# Fitting a helical minibinder to a Penicillium protein

The chemical problem at this site was to cover a long, greasy helical surface, rich in leucine, isoleucine and tryptophan, while accommodating the charged side chains along its edges. The target was a fungal N-terminal domain-containing protein from Penicillium, and the binder a 93-residue minibinder with three helices. All structures and binding effects described here were computed, not measured in a laboratory.

Target sequence: MATLSELLQSCLTQFTSLISSTLCEHTDQIALQDWKDELGRLHVWAANIGAHQTSLSSLDYRLKDASHIKSQIVRLLERVRELLTDLAEVIDEEEDDSSQENAFEGLEDILEDGHQQ

Starting binder: RRRRRRRDAEAEREARLALRAFRRFKRRAERRFRRPPTNPAERRRQRIERKLFYAVLGLYLLWLLVFGAEAGDDDAQRELERMVDELLREARR

Computed backbone of the complex, before any changes:
């Protein structure tokens, strides 16, 4: 059974992976730095709520008497994870298409420029 | 709610800091998305960044929910729950 801390760390790990390895090719450097800054703030924030410690007890302990809030946080984290997973799949598909398109676009650029210009 | 501990005061301070950070992040993102895209590559980039924006927004709301619950402010909690419902609705688009 996944805890709130495990869900949160999964989201942050996926977010870090996207920013550090794949997103940098799909956005400019100024925007990338903004996202890195936000990720850093989120990591400090997660440490403040105990998400990095013994994950099963710290966040669940904070919310032990607030099951309604815990339920909302689970829904929210699951939605965030879906967004990040969807984004990672879109980026992977675009990279594959871009590689294939680059090969074909090299041919098409030559032909299109000759025809349209 | 009747417990006047250091924890309650710290939670209220953290909630205020989170709300300030959330509002700053939202304003920056709104300025970034105000430009209409002019080509397909920029449109794709804005789609990617918009999904990231909603993901980060969700994490900020999580922070506010956690510290709001510890602070015991029912009005603020109701407002946060409304914002969570909006985020979940928009994400289904």
């Amino acid at each position: 059974m996944a805890t709130l801390s495990e869900l949160l760390q999964s989201c942050l790990t996926q977010f870090t992976s996207l920013i550090s390895s794949t997103l940098c090719e799909h956005t400019d450097q100024i925007a990338l730095q903004d996202w890195k800054d936000e990720l850093g703030r989120l990591h400090v924030w997660a440490a403040n709520i105990g998400a990095h410690q013994t994950s099963l007890s710290s966040l669940d302990y904070r919310l032990k008497d607030a099951s309604h809030i815990k339920s909302q946080i689970v829904r929210l984290l699951e939605r965030v994870r879906e967004l990040l997973t969807d984004l990672a799949e879109v980026i992977d598909e675009e990279e594959d298409d871009s590689s294939q398109e680059n090969a074909f676009e090299g041919l098409e650029d030559i032909l299109e420029d000759g025809h349209q210009q | 709610r009747r417990r006047r501990r250091r924890r309650d005061a710290e939670a209220e301070r953290e909630a205020r800091l989170a709300l300030r950070a959330f509002r700053r992040f939202k304003r920056r993102a709104e300025r970034r998305f105000r430009r209409p895209p002019t080509n397909p590559a920029e449109r794709r980039r804005q789609r990617i960044e918009r999904k990231l924006f909603y993901a980060v927004l969700g994490l900020y709301l999580l922070w506010l929910l956690v510290f709001g619950a510890e602070a015991g402010d029912d009005d603020a909690q109701r407002e946060l729950e409304r914002m969570v419902d909006e985020l979940l609705r928009e994400a289904r688009r």

Each candidate was built from the parent sequence, the best design so far, and compared with it. Swapped residues belong to the binder, and their contact partners to the target.

## The central helix and its neighbor

The first candidate put alanine in place of Leu52, which lay against the target's Phe15, Leu23, Trp35 and Leu87, and aspartate in place of Glu70, which paired with Arg62. The modelled interaction hardly changed, and the parent sequence stayed. Alanine still reached both aromatic rings and aspartate kept the salt bridge, suggesting that neither position needed its full length.

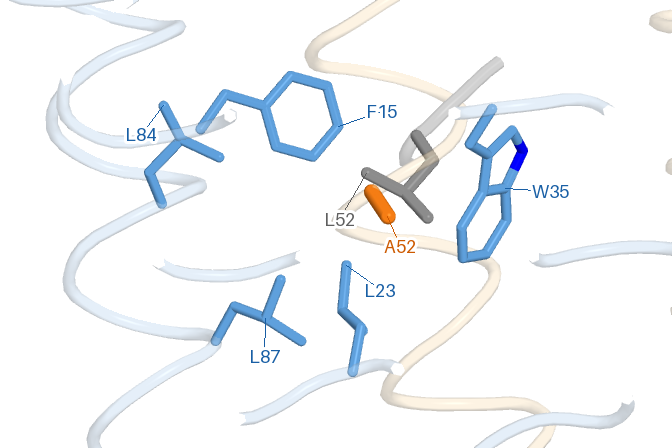
Alanine in place of Leu52 near Phe15, Leu23, Trp35 and Leu87, with the old side chain gray, the new one orange and target residues blue. The close-ups each come from a single predicted structure, whose polar contacts are dashed; the text counts only contacts that most of the models share.

Next came valine in place of Leu62, which touched the target's Ile73 and Leu77. The calculation favored this swap, and it entered the parent sequence. Valine kept both partners and added Leu76, while the binder's Leu61 and Leu65 gained contacts with Leu76 and Gln72. The shorter side chain probably let the helices nest more closely.

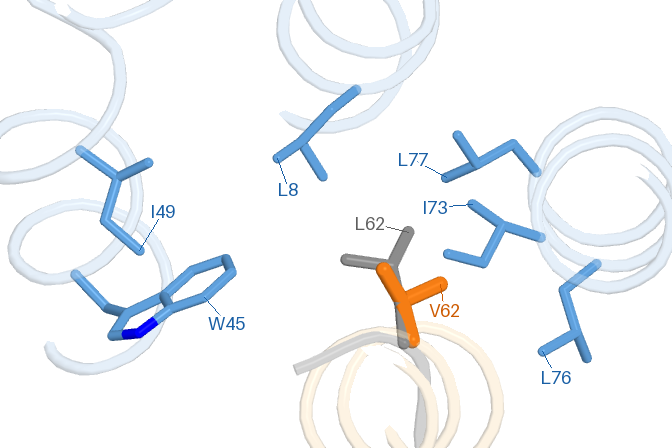
Valine in place of Leu62, with the target's Ile73, Leu76 and Leu77.

On the third helix, methionine was tried in place of Val84, which rested on the target's Leu76. The modelled interaction got weaker, so valine stayed. Methionine still met Leu76, but the binder's Trp63 lost Leu8 and Ala46, and its Gln77 lost Ile69. The longer chain may have disturbed the fit between helices.

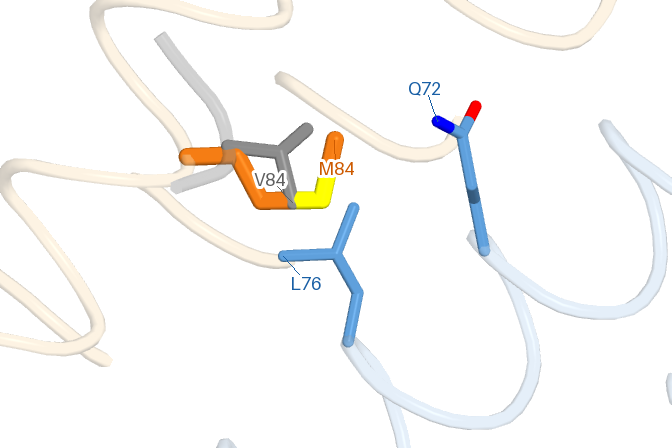
Methionine in place of Val84, beside the target's Gln72 and Leu76.

## The polar edges and the ends of the central helix

One candidate combined lysine in place of Arg44, which lay on the target's Glu94, with aspartate in place of Glu70, the partner of Arg62. Predicted binding held level, and neither swap was kept. Lysine turned to Val90 and Ile91, hydrogen bonding to the latter's backbone, while aspartate again preserved the salt bridge.

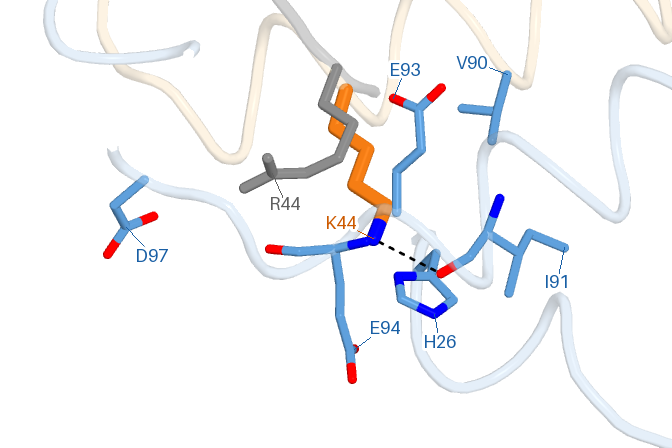
Lysine in place of Arg44, near the target's Val90, Ile91 and Glu94.

Isoleucine in place of Pro40, which touched the target's Glu108, came with phenylalanine in place of Arg45, which grazed His26. The calculation had no real preference, leaving the parent sequence intact. Isoleucine only brushed Glu101 and phenylalanine rested on Thr27, polar surroundings that presumably offered little to greasy side chains.

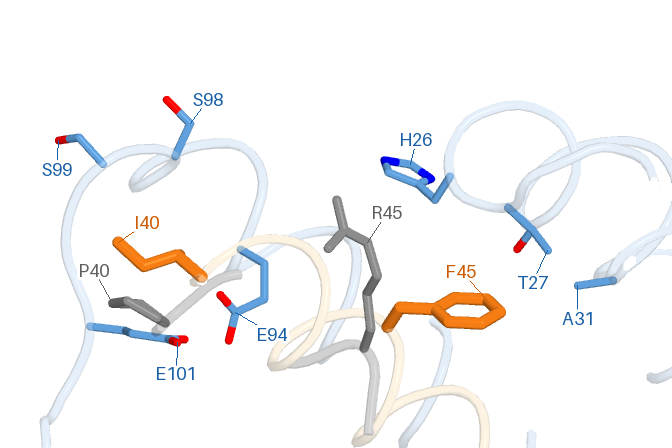
Isoleucine in place of Pro40 and phenylalanine in place of Arg45, with the target's His26, Thr27 and Glu101.

Valine then went in place of Lys51, which lay along the target's Asp86, Leu87 and Val90, and histidine in place of Ala91, which touched Leu83 and hydrogen bonded through its backbone to Arg79. The pair was disfavored by the calculation and dropped. Valine reached only Leu83 and Leu87, while histidine packed against Arg79 and hydrogen bonded to it. Removing a positive charge beside Asp86 may have hurt, but so may the bulk of histidine.

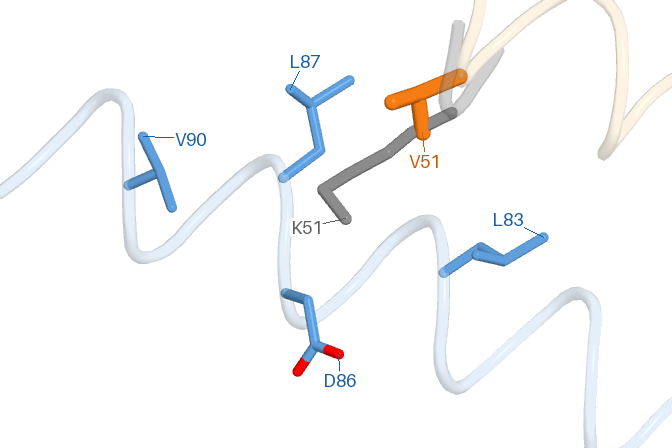
Valine in place of Lys51, by the target's Leu83, Asp86, Leu87 and Val90.

Arginine in place of Glu49, which skimmed the target's Thr27, Ala31 and Trp35, was paired with glutamate in place of Val66, which touched the target's Leu59. The modelled interaction stayed much the same, and both were set aside. Arginine remained only loosely in contact. Glutamate kept Leu59 and formed a salt bridge with Arg62, perhaps offset by the cost of putting a charge near nonpolar residues.

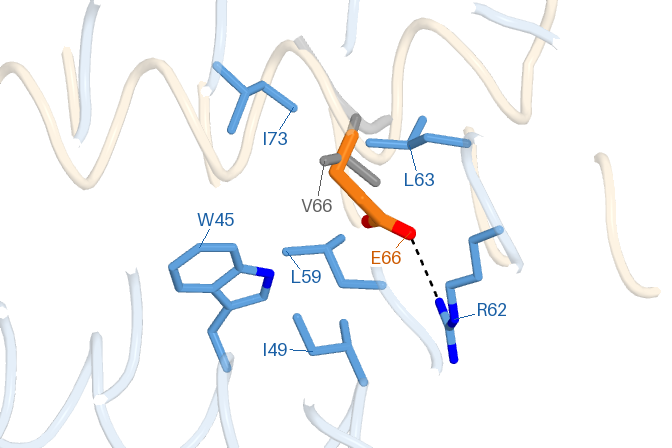
Glutamate in place of Val66, near the target's Leu59 and Arg62.

Another candidate had valine in place of Leu52, from the patch around the target's Phe15 and Trp35, and leucine in place of Ala69, which sat on Ile69. It was neither favored nor disfavored, and was not adopted. Valine retained all the old partners, again suggesting that leucine was dispensable there. The new leucine left Ile69 and merely brushed Leu63 and Ala66.

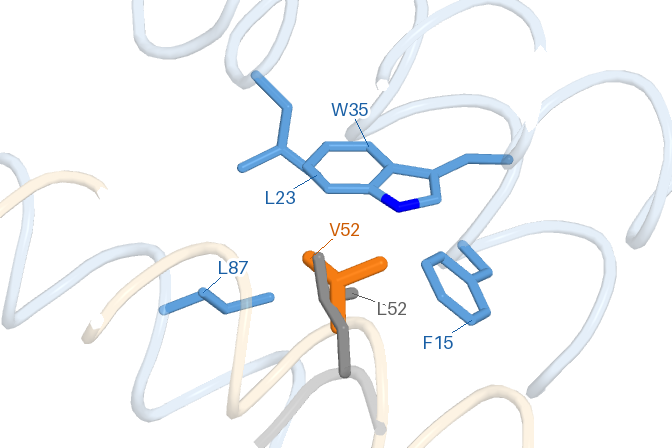
Valine in place of Leu52, among the target's Phe15, Leu23, Trp35 and Leu87.

Valine in place of Arg32, then without a steady partner, accompanied phenylalanine in place of the loosely engaged Glu49. Again the modelled interaction barely moved, and the parent sequence stood. Valine found the target's Ile110, but the new ring only grazed Trp35 and probably buried little surface.

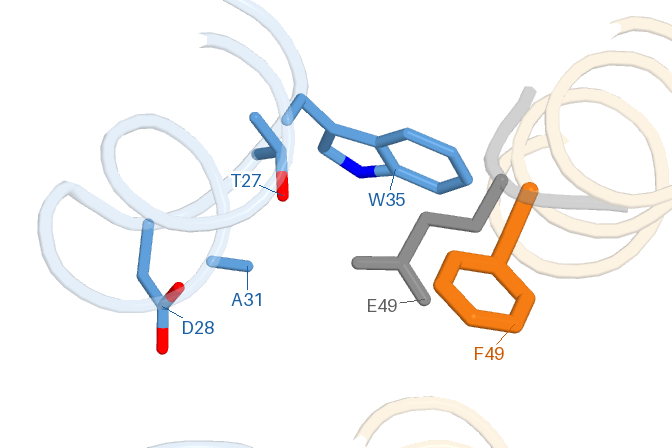
Phenylalanine in place of Glu49, with the target's Thr27, Ala31 and Trp35.

Leucine in place of Glu49, at the fringe of the target's Trp35, was tested with phenylalanine in place of Ala69, the neighbor of Ile69. These left predicted binding essentially unchanged and were not carried forward. Leucine settled on Trp35, and phenylalanine spread across Leu63, Ala66 and Ile69. The contacts did not explain why this extra packing earned nothing.

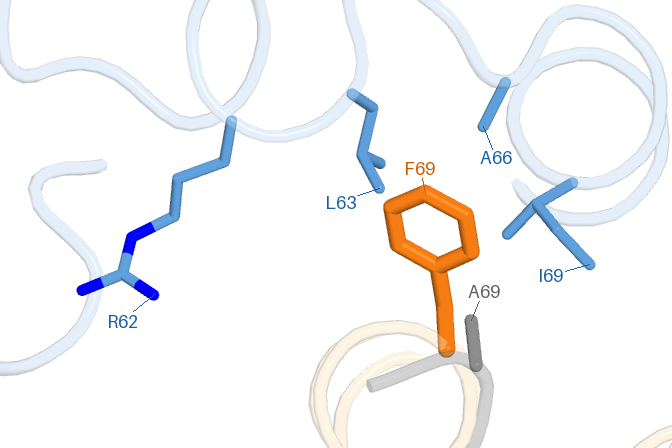
Phenylalanine in place of Ala69, near the target's Leu63, Ala66 and Ile69.

## The third helix

Serine went in place of both Glu81, which by then scarcely reached the target's His68, and Ala91, which touched Leu83 and made the backbone hydrogen bond to Arg79. The modelled interaction got stronger, and both swaps joined the parent sequence. Ser81 hydrogen bonded to Gln72, while Ser91 kept the backbone bond and also bonded to Arg79 through its side chain. Small hydroxyl groups seemed to suit this polar edge, although neither swap was tested alone.

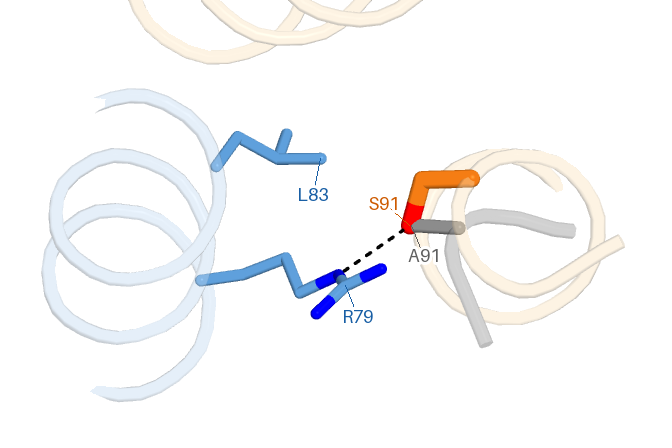
Serine in place of Ala91, beside the target's Arg79 and Leu83.

## Along the central helix

Methionine was placed, on its own, in place of Ala55, which touched the target's Leu84. The calculation was indifferent, so alanine remained. Methionine extended to Phe15, Val80 and Leu83, but the binder's Leu59 lost Val80, so the swap may partly have traded one contact for another.

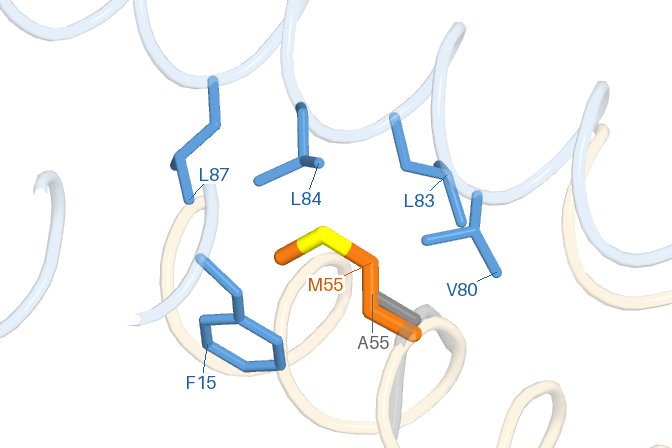
Methionine in place of Ala55, among the target's Phe15, Val80, Leu83 and Leu84.

Leucine in place of Arg44, now only just touching the target's Glu94, made no appreciable difference to the modelled interaction and was not kept. It lay against His26 and Glu94. As with lysine earlier, the result suggested that little depended on arginine here.

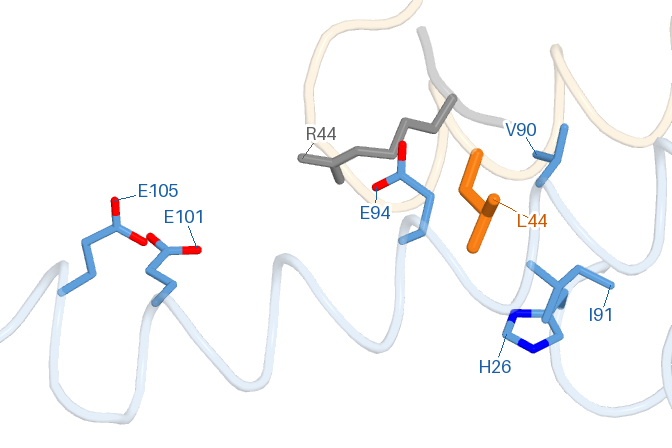
Leucine in place of Arg44, by the target's His26 and Glu94.

That leucine was tried again with methionine in place of Val56, which sat on the target's Phe15 and Trp35. Predicted binding was about equal to that of the parent sequence, which was retained. Leucine touched Glu94, and methionine added Glu38, Leu39 and Leu42. There was apparently room for the longer chain but no reward for it.

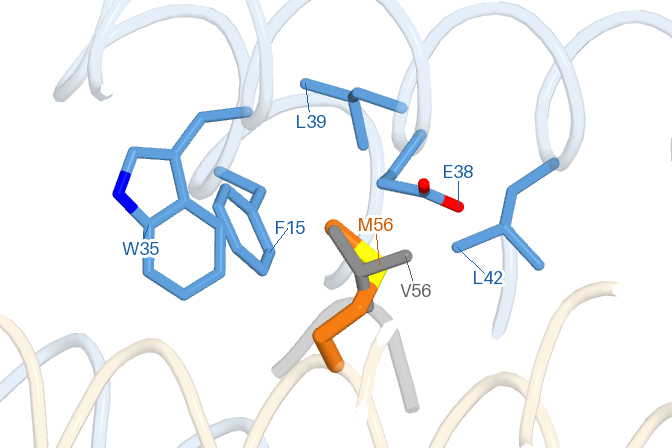
Methionine in place of Val56, with the target's Phe15, Trp35, Glu38, Leu39 and Leu42.

Methionine in place of Ala55, the neighbor of the target's Leu84, returned alongside serine in place of Leu65, which covered Ile69, Gln72 and Ile73. The modelled interaction got far weaker, and the candidate was discarded. The binder shifted: serine barely reached Ile69, methionine moved to Leu76, Arg79 and Val80, and the binder's Leu52 lost Phe15. Because the methionine alone had been neutral, the likely cause was the loss of leucine's nonpolar anchor, by itself or in combination.

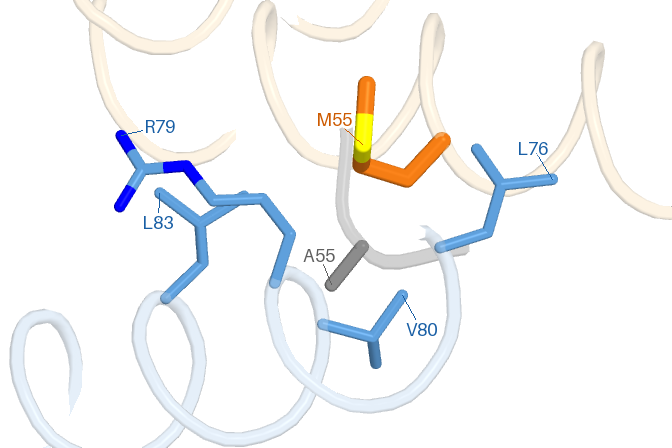
Methionine in place of Ala55 near the target's Leu76, Arg79 and Val80, with the old binder laid onto the new pose.

Glycine in place of Leu52, which contacted the target's Phe15, Leu23, Trp35 and Leu87, was combined with isoleucine in place of Trp63, which lay on Trp45, Ala46 and Ile49. The calculation favored this candidate, and it became the parent sequence. Glycine made only glancing contact, whereas isoleucine kept tryptophan's partners. On the binder's first helix, Glu14 gained a hydrogen bond to Trp45 and Ala21 packed against it. Removing the large ring may have let that helix approach, but the swaps could not be credited separately.

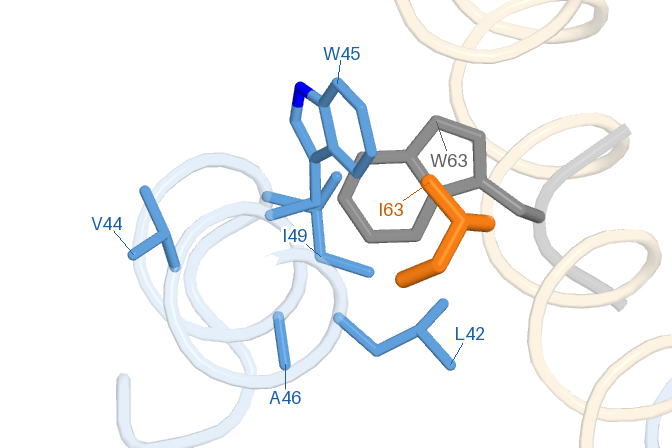
Isoleucine in place of Trp63, beside the target's Trp45, Ala46 and Ile49.

## The interface as a whole

The best design carried Gly52, Val62, Ile63, Ser81 and Ser91. Its modelled interaction was far stronger than that of the starting binder, and its interface was predicted with confidence.

Final binder: RRRRRRRDAEAEREARLALRAFRRFKRRAERRFRRPPTNPAERRRQRIERKGFYAVLGLYLVILLVFGAEAGDDDAQRELSRMVDELLRESRR

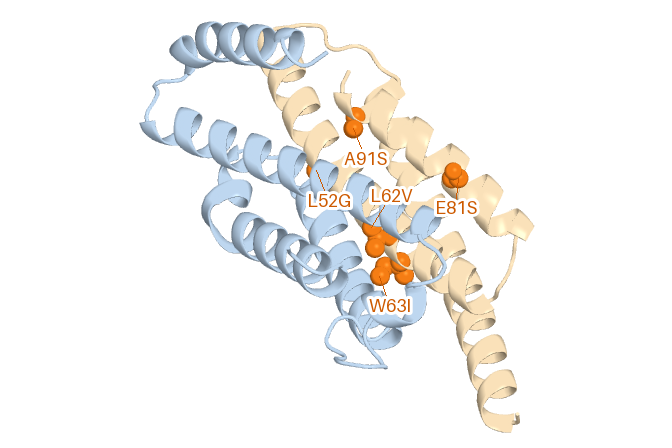
The final complex, with the target pale blue, the binder pale orange and side chains that differ from the start as orange spheres.

The predictions favored a nonpolar central helix with side chains of modest size. The binder's Ala55, Val56 and Leu59 covered the target's Phe15, Trp35, Leu42, Val80 and Leu84. Compact, branched residues suited position 62, against Ile73, Leu76 and Leu77, and apparently position 63, against Trp45 and Ile49. Leu65 on Ile73 and Val84 on Leu76 looked worth preserving, whereas position 52 needed little bulk.

At the edges, the favored design offered serines to the target's Gln72 and Arg79, Lys51 to Asp86, Arg28 to Asp34 and Glu38, and an acid at position 70 to Arg62. Extra nonpolar contact at binder positions 44, 49, 55, 56 and 69 brought no predicted gain. The calculations argued against methionine at 84, against valine at 51 combined with histidine at 91, and most strongly against serine at 65 combined with methionine at 55.